Mutations in a minibinder designed against an SDR family oxidoreductase

The target is an SDR family oxidoreductase from unclassified Euryarchaeota, possibly a single domain of it.

Target sequence: MASEDRTTFLRSDVCIGAEAEPVNIVVFGATGGTGRFLVERATQAGHEVTPFARESSRMASVPGRLRVVRGDVLDAVSVNAAIRGQDAVLSALGSTARNPAPVLSVGVRHILDAMERHGVRRIVALSVAGALRESAGFLFGNLSLRIARMWLPGVYREHRAMLEEFQRRDVDWIAVRAVLLTNGPPKGEYRVAVEGIPRWGLRISRADVADFMVRQLTSDAFVQKMPAVAY

Starting binder sequence: QEEESDKQFRKLIELLVRLNELEKKLPKEKAAEVFRRVVKILRKKPRGRKPEEVLKEIDEVLDEFEKEVKEEKQ

Folding the sequences together gives this model.
Amino acid sequence: MASEDRTTFLRSDVCIGAEAEPVNIVVFGATGGTGRFLVERATQAGHEVTPFARESSRMASVPGRLRVVRGDVLDAVSVNAAIRGQDAVLSALGSTARNPAPVLSVGVRHILDAMERHGVRRIVALSVAGALRESAGFLFGNLSLRIARMWLPGVYREHRAMLEEFQRRDVDWIAVRAVLLTNGPPKGEYRVAVEGIPRWGLRISRADVADFMVRQLTSDAFVQKMPAVAY
Amino acid sequence: QEEESDKQFRKLIELLVRLNELEKKLPKEKAAEVFRRVVKILRKKPRGRKPEEVLKEIDEVLDEFEKEVKEEKQ
Repeated sequence: MASEDRTTFLRSDVCIGAEAEPVNIVVFGATGGTGRFLVERATQAGHEVTPFARESSRMASVPGRLRVVRGDVLDAVSVNAAIRGQDAVLSALGSTARNPAPVLSVGVRHILDAMERHGVRRIVALSVAGALRESAGFLFGNLSLRIARMWLPGVYREHRAMLEEFQRRDVDWIAVRAVLLTNGPPKGEYRVAVEGIPRWGLRISRADVADFMVRQLTSDAFVQKMPAVAY
Repeated sequence: QEEESDKQFRKLIELLVRLNELEKKLPKEKAAEVFRRVVKILRKKPRGRKPEEVLKEIDEVLDEFEKEVKEEKQ
């Protein structure tokens, strides 16, 4: 039993095998910090991208040629309309201490219900490490997750609800766990761990997380798993 | 109030970065000591303790060991 090798290195410039086929995707949380990188990266990968955004969202980060669907993820009718005809879902939805709306507990349930109704099987969603109290796999990783849960209880409660809901559904969900997201330039390589988090993996840029998430649209490697990504 | 929340959040981020860097720089015995001291702080349950107070106690532990790392490098 080889328990010490729990990370996989991924390089964004490696292309192995057949190229992924373009798909129609809807992006929830599209105007947020990570969402704007998802829209950009998915478009660069050749996918047909439909950003989903609230009426109140500023659109400066969304290319003008893309058709934006306006709605509220807490409104099941809006979500159902946005998912009809799509092949997959990308989600960068999240709660903050400032905006505690139940986008992950209620909003993701609406997304999953609409996916089942319309036969959409793939969802790749951004989450956080430690939401299910899973071990980081090393001393200060566990300590860091414990401190973060204490400081951001509402954020962690919402992510826990989303992950528990995923585990109850028969869809091809992939939950990408991050610790600290930065706005630095993409490094083009990062580590991936299905169990724990990469050792001393505190940070990753939103651009590199978006790269990993877009790659999961057409890969079965992490279906119904919660890979953590970090440098 | 929002001002204080933003300040506290930035402090959390700084603390997590400091923890990560300390684990890289400390010998295993010192890292275990930091772990034990921080866990002891986290396990204290006086009613009414705010996260900021817990964070400040942790901050002081990290200050101590960061100073130790600097002194070993001269």

All structures and binding effects described here are model predictions, not experimental measurements.

Round 1 applies E21W+L22H+E23T to the binder's first helix. Glu21 has no steady contact, Leu22 grazes target Phe140, and Glu23 packs against and hydrogen-bonds to both target Trp200 and Phe140, the latter through its backbone. The result is a large predicted loss. No reliable pose emerges, so the cause cannot be traced to any one mutation.

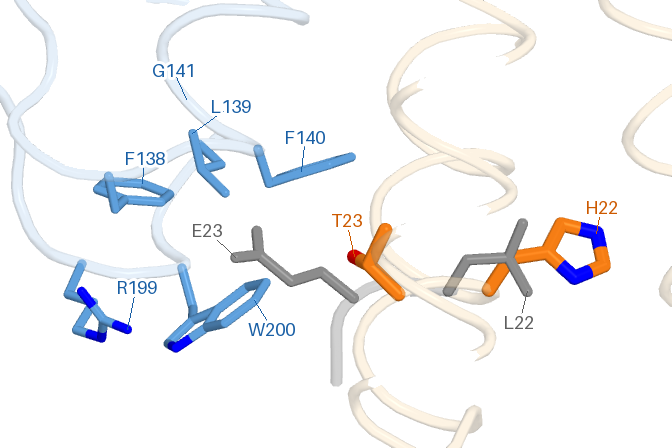
E23T and L22H near target Phe140 and Trp200, with old side chains gray, new ones orange and target residues blue. Only one of the repeated predictions is pictured each time, with dashes for its possible hydrogen bonds; the text counts only contacts that most of the models share.

Round 2 tests L42F in the second helix, where Leu42 rests on target Ile147 and Met150. Predicted binding is essentially unchanged, and the starting design remains the baseline. Phe42 keeps both partners and reaches target Arg146, suggesting that this site accommodates a larger hydrophobic group without rewarding it.

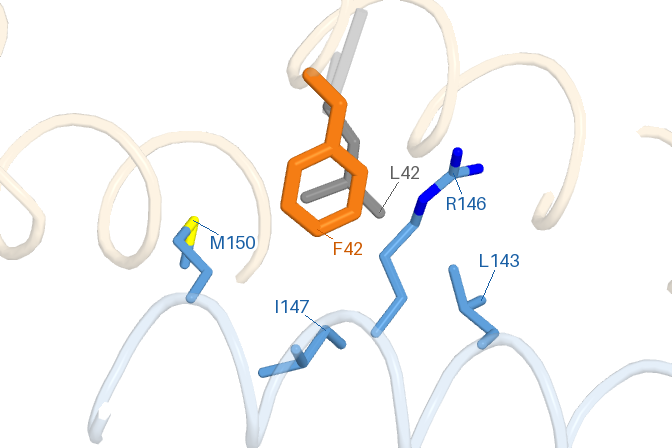
L42F with target Leu143, Arg146, Ile147 and Met150.

Round 3 combines E23N+A32K+V38I. Binder Glu23 engages target Phe140 and Trp200, while in the second helix Ala32 brushes target Leu139 and Val38 packs against target Leu143. The variant is far inferior by the score. Its placement on the target is too uncertain to reveal new contacts or single out a cause.

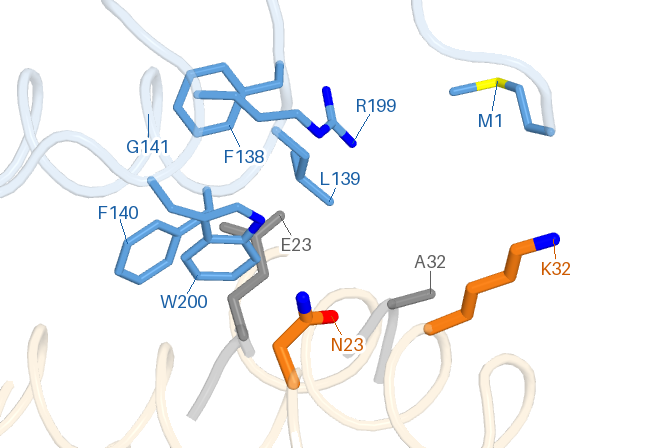
E23N and A32K near target Leu139, Phe140 and Trp200.

Round 4 introduces F35Y at a second-helix residue that lies against target Leu139 and Leu143. The predicted gain is large, and the variant becomes the baseline. Tyr35 retains both contacts, and binder Val39 now meets target Arg146. Tyrosine may preserve the ring's hydrophobic packing while offering a polar tip to solvent, but the contacts do not explain the size of the effect.

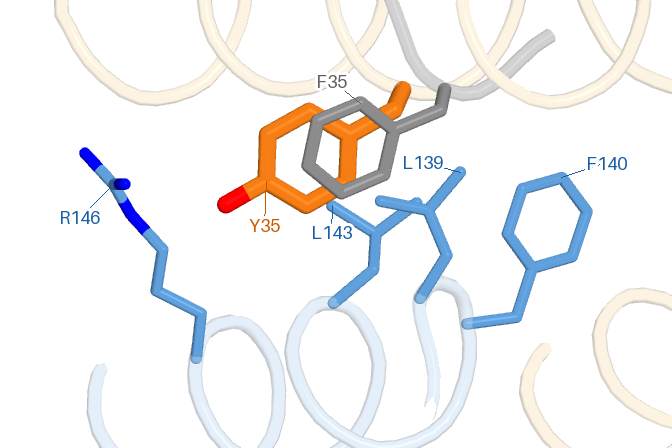
F35Y with target Leu139, Phe140, Leu143 and Arg146.

Round 5 makes E4I+K11T+L55M. Binder Glu4 and Lys11, in the first helix, have no consistent partners, and Leu55, in the third, packs against target Trp151. Predicted binding is stronger, and all three mutations enter the baseline. Ile4 reaches target Arg98 and Leu152, Thr11 stays free, and Met55 keeps the tryptophan contact. Added nonpolar packing near the binder's N-terminus is a plausible reason, although no mutation is tested alone.

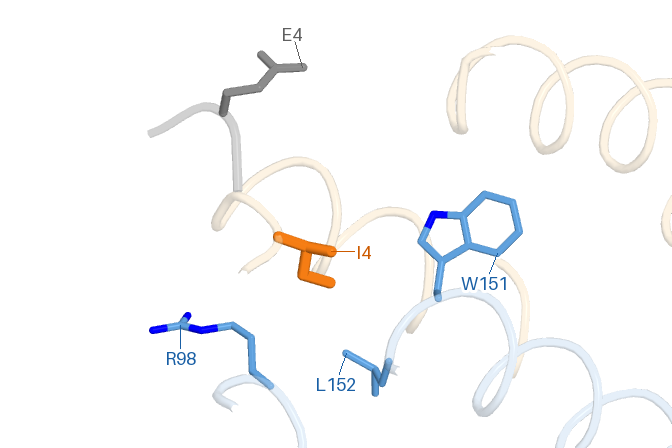
E4I near target Arg98, Trp151 and Leu152, with the old binder laid onto the new pose.

Round 6 tests F9L+E23Q+I58Y. In the baseline, Phe9 packs against target Arg98, Glu23 contacts target Phe140 and bonds to its backbone, and third-helix Ile58 skims target Ile147. The predicted effect is strongly negative. Leu9 moves to target Ala97, Gln23 touches target Phe140 and Trp200 without the hydrogen bond, and Tyr58 makes only glancing contacts. Binder Asn20 also loses target Trp200, so the loss may reflect several small disruptions together.

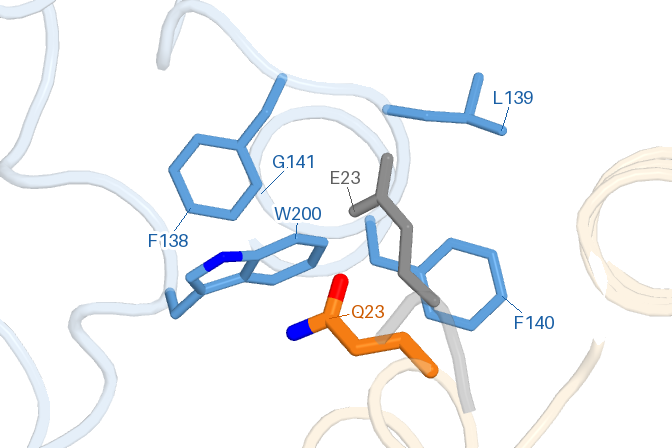
E23Q with target Leu139, Phe140 and Trp200.

Round 7 applies L12A+V17A+L22K along the first helix. Leu12 sits against target Trp151 and Leu152, Val17 against target Leu202, and Leu22 against target Phe140. Predicted binding is much weaker, and the model finds no dependable pose. Shortening two hydrophobic side chains and placing a charge on a third probably removes too much nonpolar packing, though their shares are unknown.

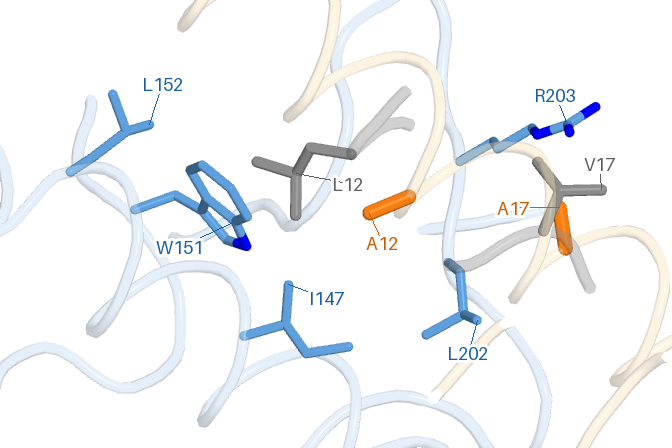
L12A and V17A near target Trp151, Leu152 and Leu202.

Round 8 combines L22H+A32R+M55L. Binder Leu22 contacts target Phe140, Ala32 lightly touches target Leu139, and Met55 lies on target Trp151. A large predicted loss follows. His22, Arg32 and Leu55 each pack against the same partner as before, so the contacts offer little explanation. The polar groups at 22 and 32 may suit their hydrophobic neighbours poorly, but the reversion at 55 could also contribute.

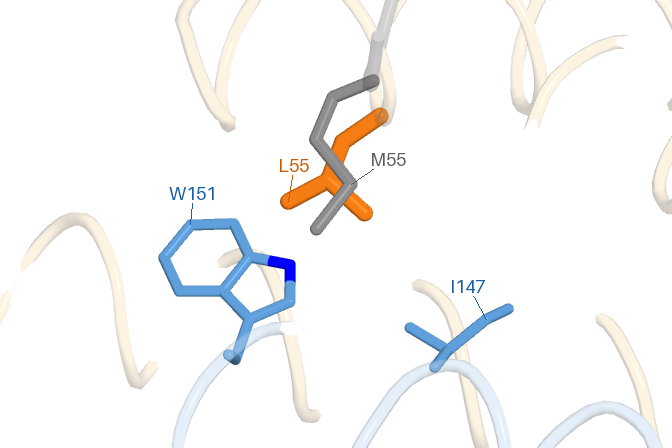
M55L with target Ile147 and Trp151.

Round 9 tests D6E, lengthening a first-helix side chain that forms a salt bridge with target Arg98. The predicted effect is neutral, and the baseline stands. Glu6 only brushes the arginine, while binder Glu2 takes over the salt bridge and binder Glu3 forms a backbone hydrogen bond with it. The acidic N-terminus appears able to compensate.

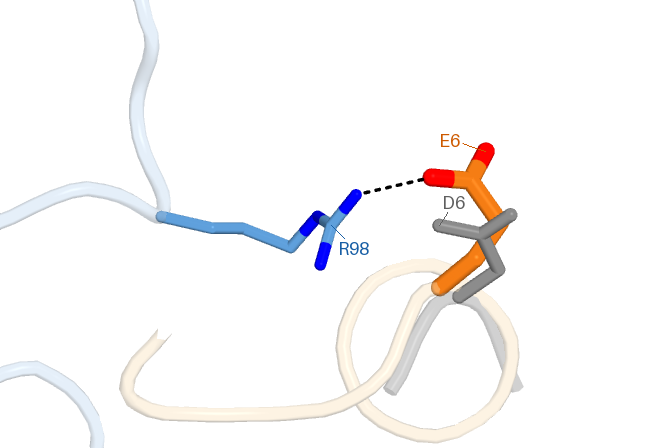
D6E with target Arg98.

Round 10 makes V39Q in the second helix, where Val39 has only marginal contact with target Leu143 and Arg146. The variant is level with the baseline by the score and is not retained. Gln39 packs against the leucine and hydrogen-bonds to the arginine. That bond may do little more than replace bonds to water.

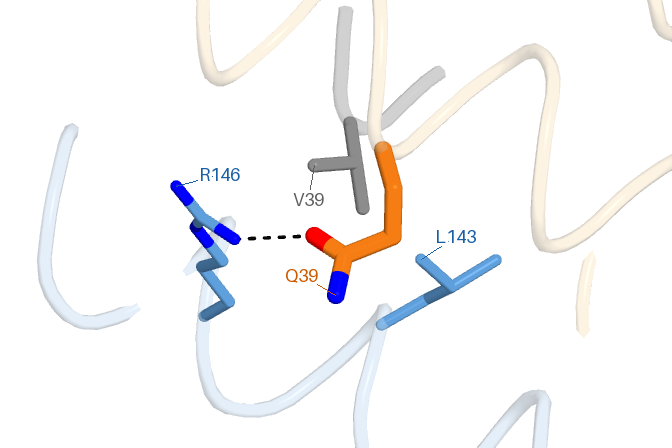
V39Q with target Leu143 and Arg146.

Round 11 applies E2Y+D6E+L16T. Binder Glu2 grazes target Pro100 and Pro153, Asp6 pairs with target Arg98, and Leu16 packs against target Ser144. Predicted binding is weaker. The pose shifts, Tyr2 and Thr16 touch the target only lightly, Glu6 has no stable partner, and binder Leu12 loses target Leu152. Since D6E alone is neutral, the likelier causes are the smaller, more polar residue at 16 and the removal of Glu2, which supplies the substitute salt bridge in round 9.

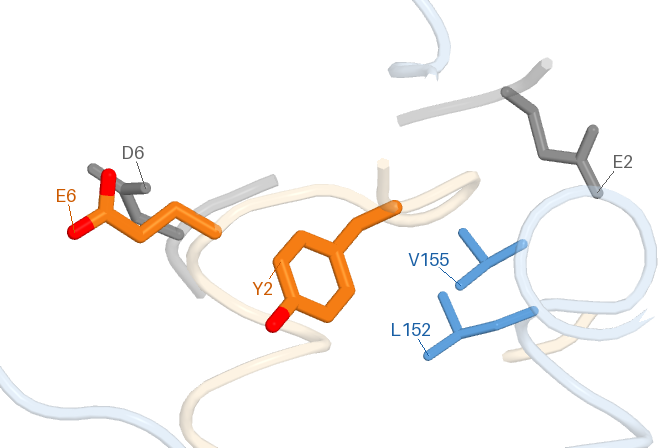
E2Y and D6E near target Leu152 and Val155, with the old binder laid onto the new pose.

Round 12 tests E2P+E23V+V54A. Binder Glu2 lies loosely by target Pro100 and Pro153, Glu23 packs against target Phe140 and bonds to its backbone, and third-helix Val54 contacts target Trp151. By the score, the variant is markedly inferior. Pro2 barely reaches the tryptophan, Ala54 still contacts it, and Val23 meets the phenylalanine without a hydrogen bond. Binder Leu22 and Val34 both lose target Phe140, so looser packing around that ring may contribute.

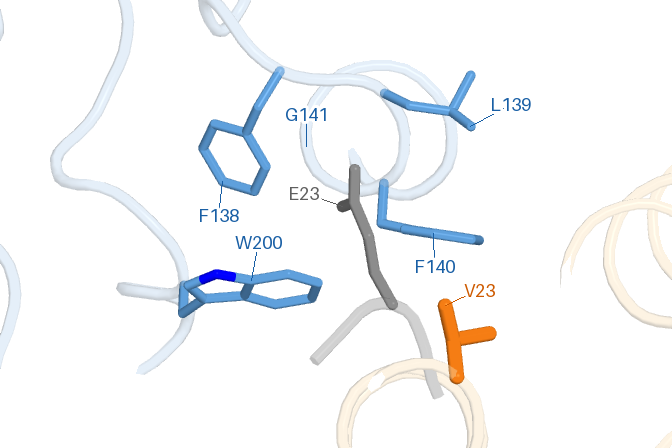
E23V with target Leu139, Phe140 and Trp200.

Round 13 combines Q8R+I13H+E23V in the first helix. Gln8 has no steady contact in the baseline, Ile13 rests on target Leu180, and Glu23 contacts target Phe140 and its backbone. This yields a predicted gain, and the variant becomes the baseline. In a shifted pose, Arg8 packs against target Ala97 and Trp151 and hydrogen-bonds to the tryptophan's backbone. His13 keeps target Leu180, while Val23 contacts target Phe140 and Trp200. The new anchoring at 8 may contribute, but no mutation is isolated. Evidently the design can do without both the Glu23 hydrogen bond and the Asp6 salt bridge, which also disappears.

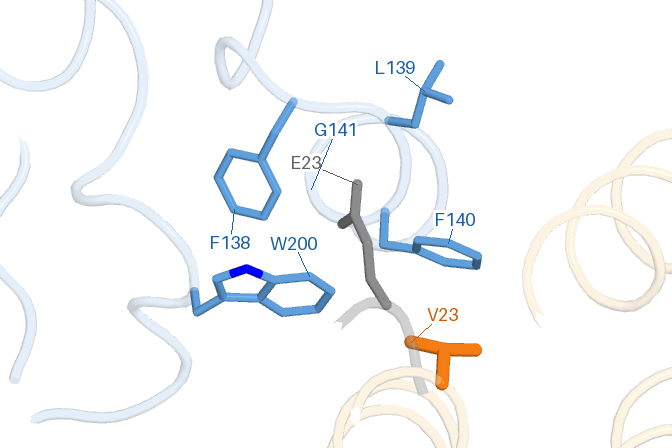
E23V with target Phe140, Gly141 and Trp200.

Round 14 makes Y35V, at a binder residue now packed against target Leu139, Phe140 and Leu143. The predicted effect is negative. Val35 keeps these partners, but binder Asn20 loses its hydrogen bond to target Ser144 and its contact with target Trp200. The larger ring probably fills this patch better and helps seat the neighbouring helix, although size alone cannot explain tyrosine's advantage over phenylalanine.

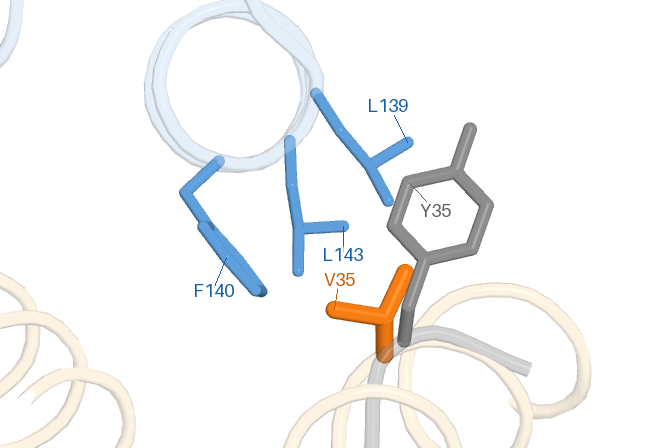
Y35V with target Leu139, Phe140 and Leu143.

Round 15 tests V54D, where binder Val54 now contacts target Met150. Predicted binding hardly changes, and the baseline is kept. Asp54 still touches the methionine, while binder Val17 loses target Leu202. Tolerance of a charge suggests that position 54 is partly exposed.

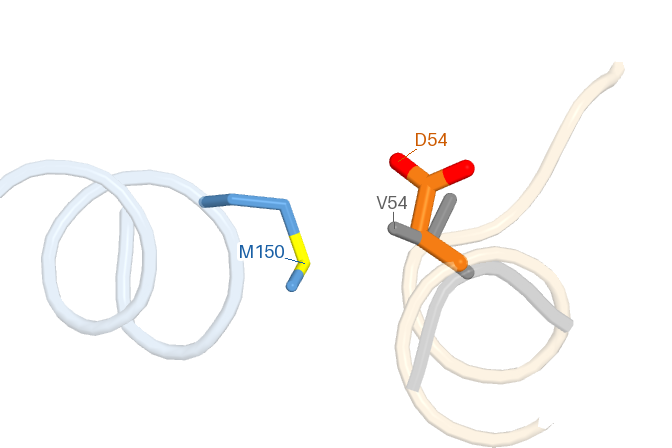
V54D with target Met150.

Round 16 introduces R8K. Binder Arg8 packs against target Ala97 and Trp151 and hydrogen-bonds to the latter's backbone. There is no clear predicted gain or loss, so arginine stays. Lys8 preserves these interactions and adds target Leu152, while binder Ser5 loses target Thr96. Either long, basic side chain appears to serve.

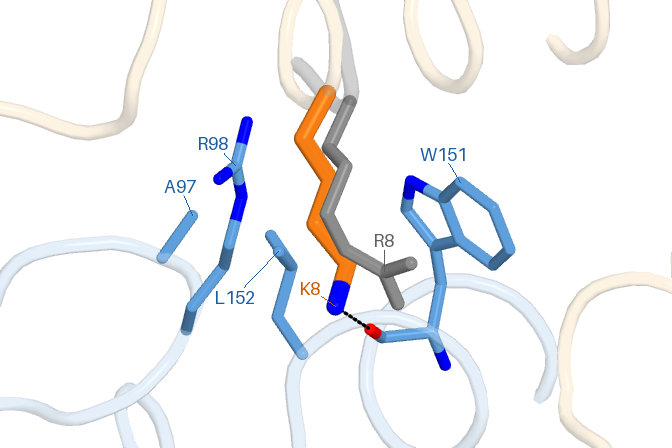
R8K with target Ala97, Arg98, Trp151 and Leu152.

The best design is the round 13 variant, carrying E4I+Q8R+K11T+I13H+E23V+F35Y+L55M. It is far superior to the starting design by the score, and its interface is predicted with confidence.

Final binder sequence: QEEISDKRFRTLHELLVRLNELVKKLPKEKAAEVYRRVVKILRKKPRGRKPEEVMKEIDEVLDEFEKEVKEEKQ

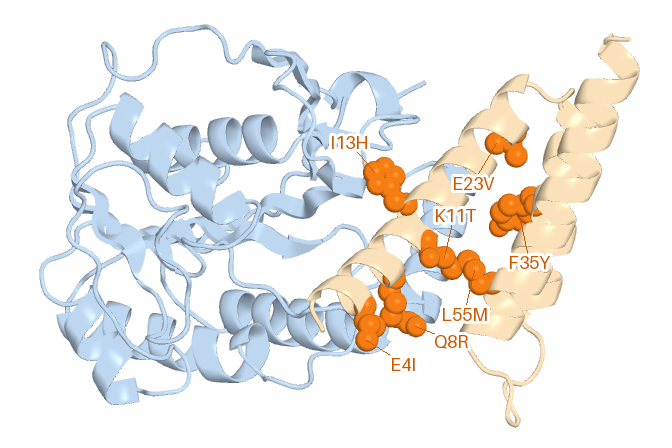
The final complex, with the target pale blue, the binder pale orange and side chains that differ from the start as orange spheres.

The predictions favor broad nonpolar coverage of the target surface from Leu139 to Leu152, extending to Leu180, Trp200 and Leu202. The clearest preference is for tyrosine at binder position 35, against target Leu139, Phe140 and Leu143, where it outperforms both phenylalanine and valine. Hydrophobic binder residues Phe9, Leu12, Leu16, Val17 and Leu19 line the first helix, with Val38, Leu42 and Met55 extending the surface, though their individual contributions are not established. Polar contacts complement this packing: arginine or lysine at binder position 8 bonds to the backbone of target Trp151, and binder Asn20 bonds to target Ser144.

Binder positions 6, 39, 42 and 54 accept the single substitutions tested without predicted benefit, and the effect of valine at 23 appears to depend on the accompanying mutations. The predictions argue against shrinking binder residue 35. More tentatively, because the evidence comes from combined mutations, they disfavor trimming the hydrophobic side chains at 9, 12, 16 and 17, or placing histidine, lysine or arginine at 22 or 32, beside target Phe140 and Leu139.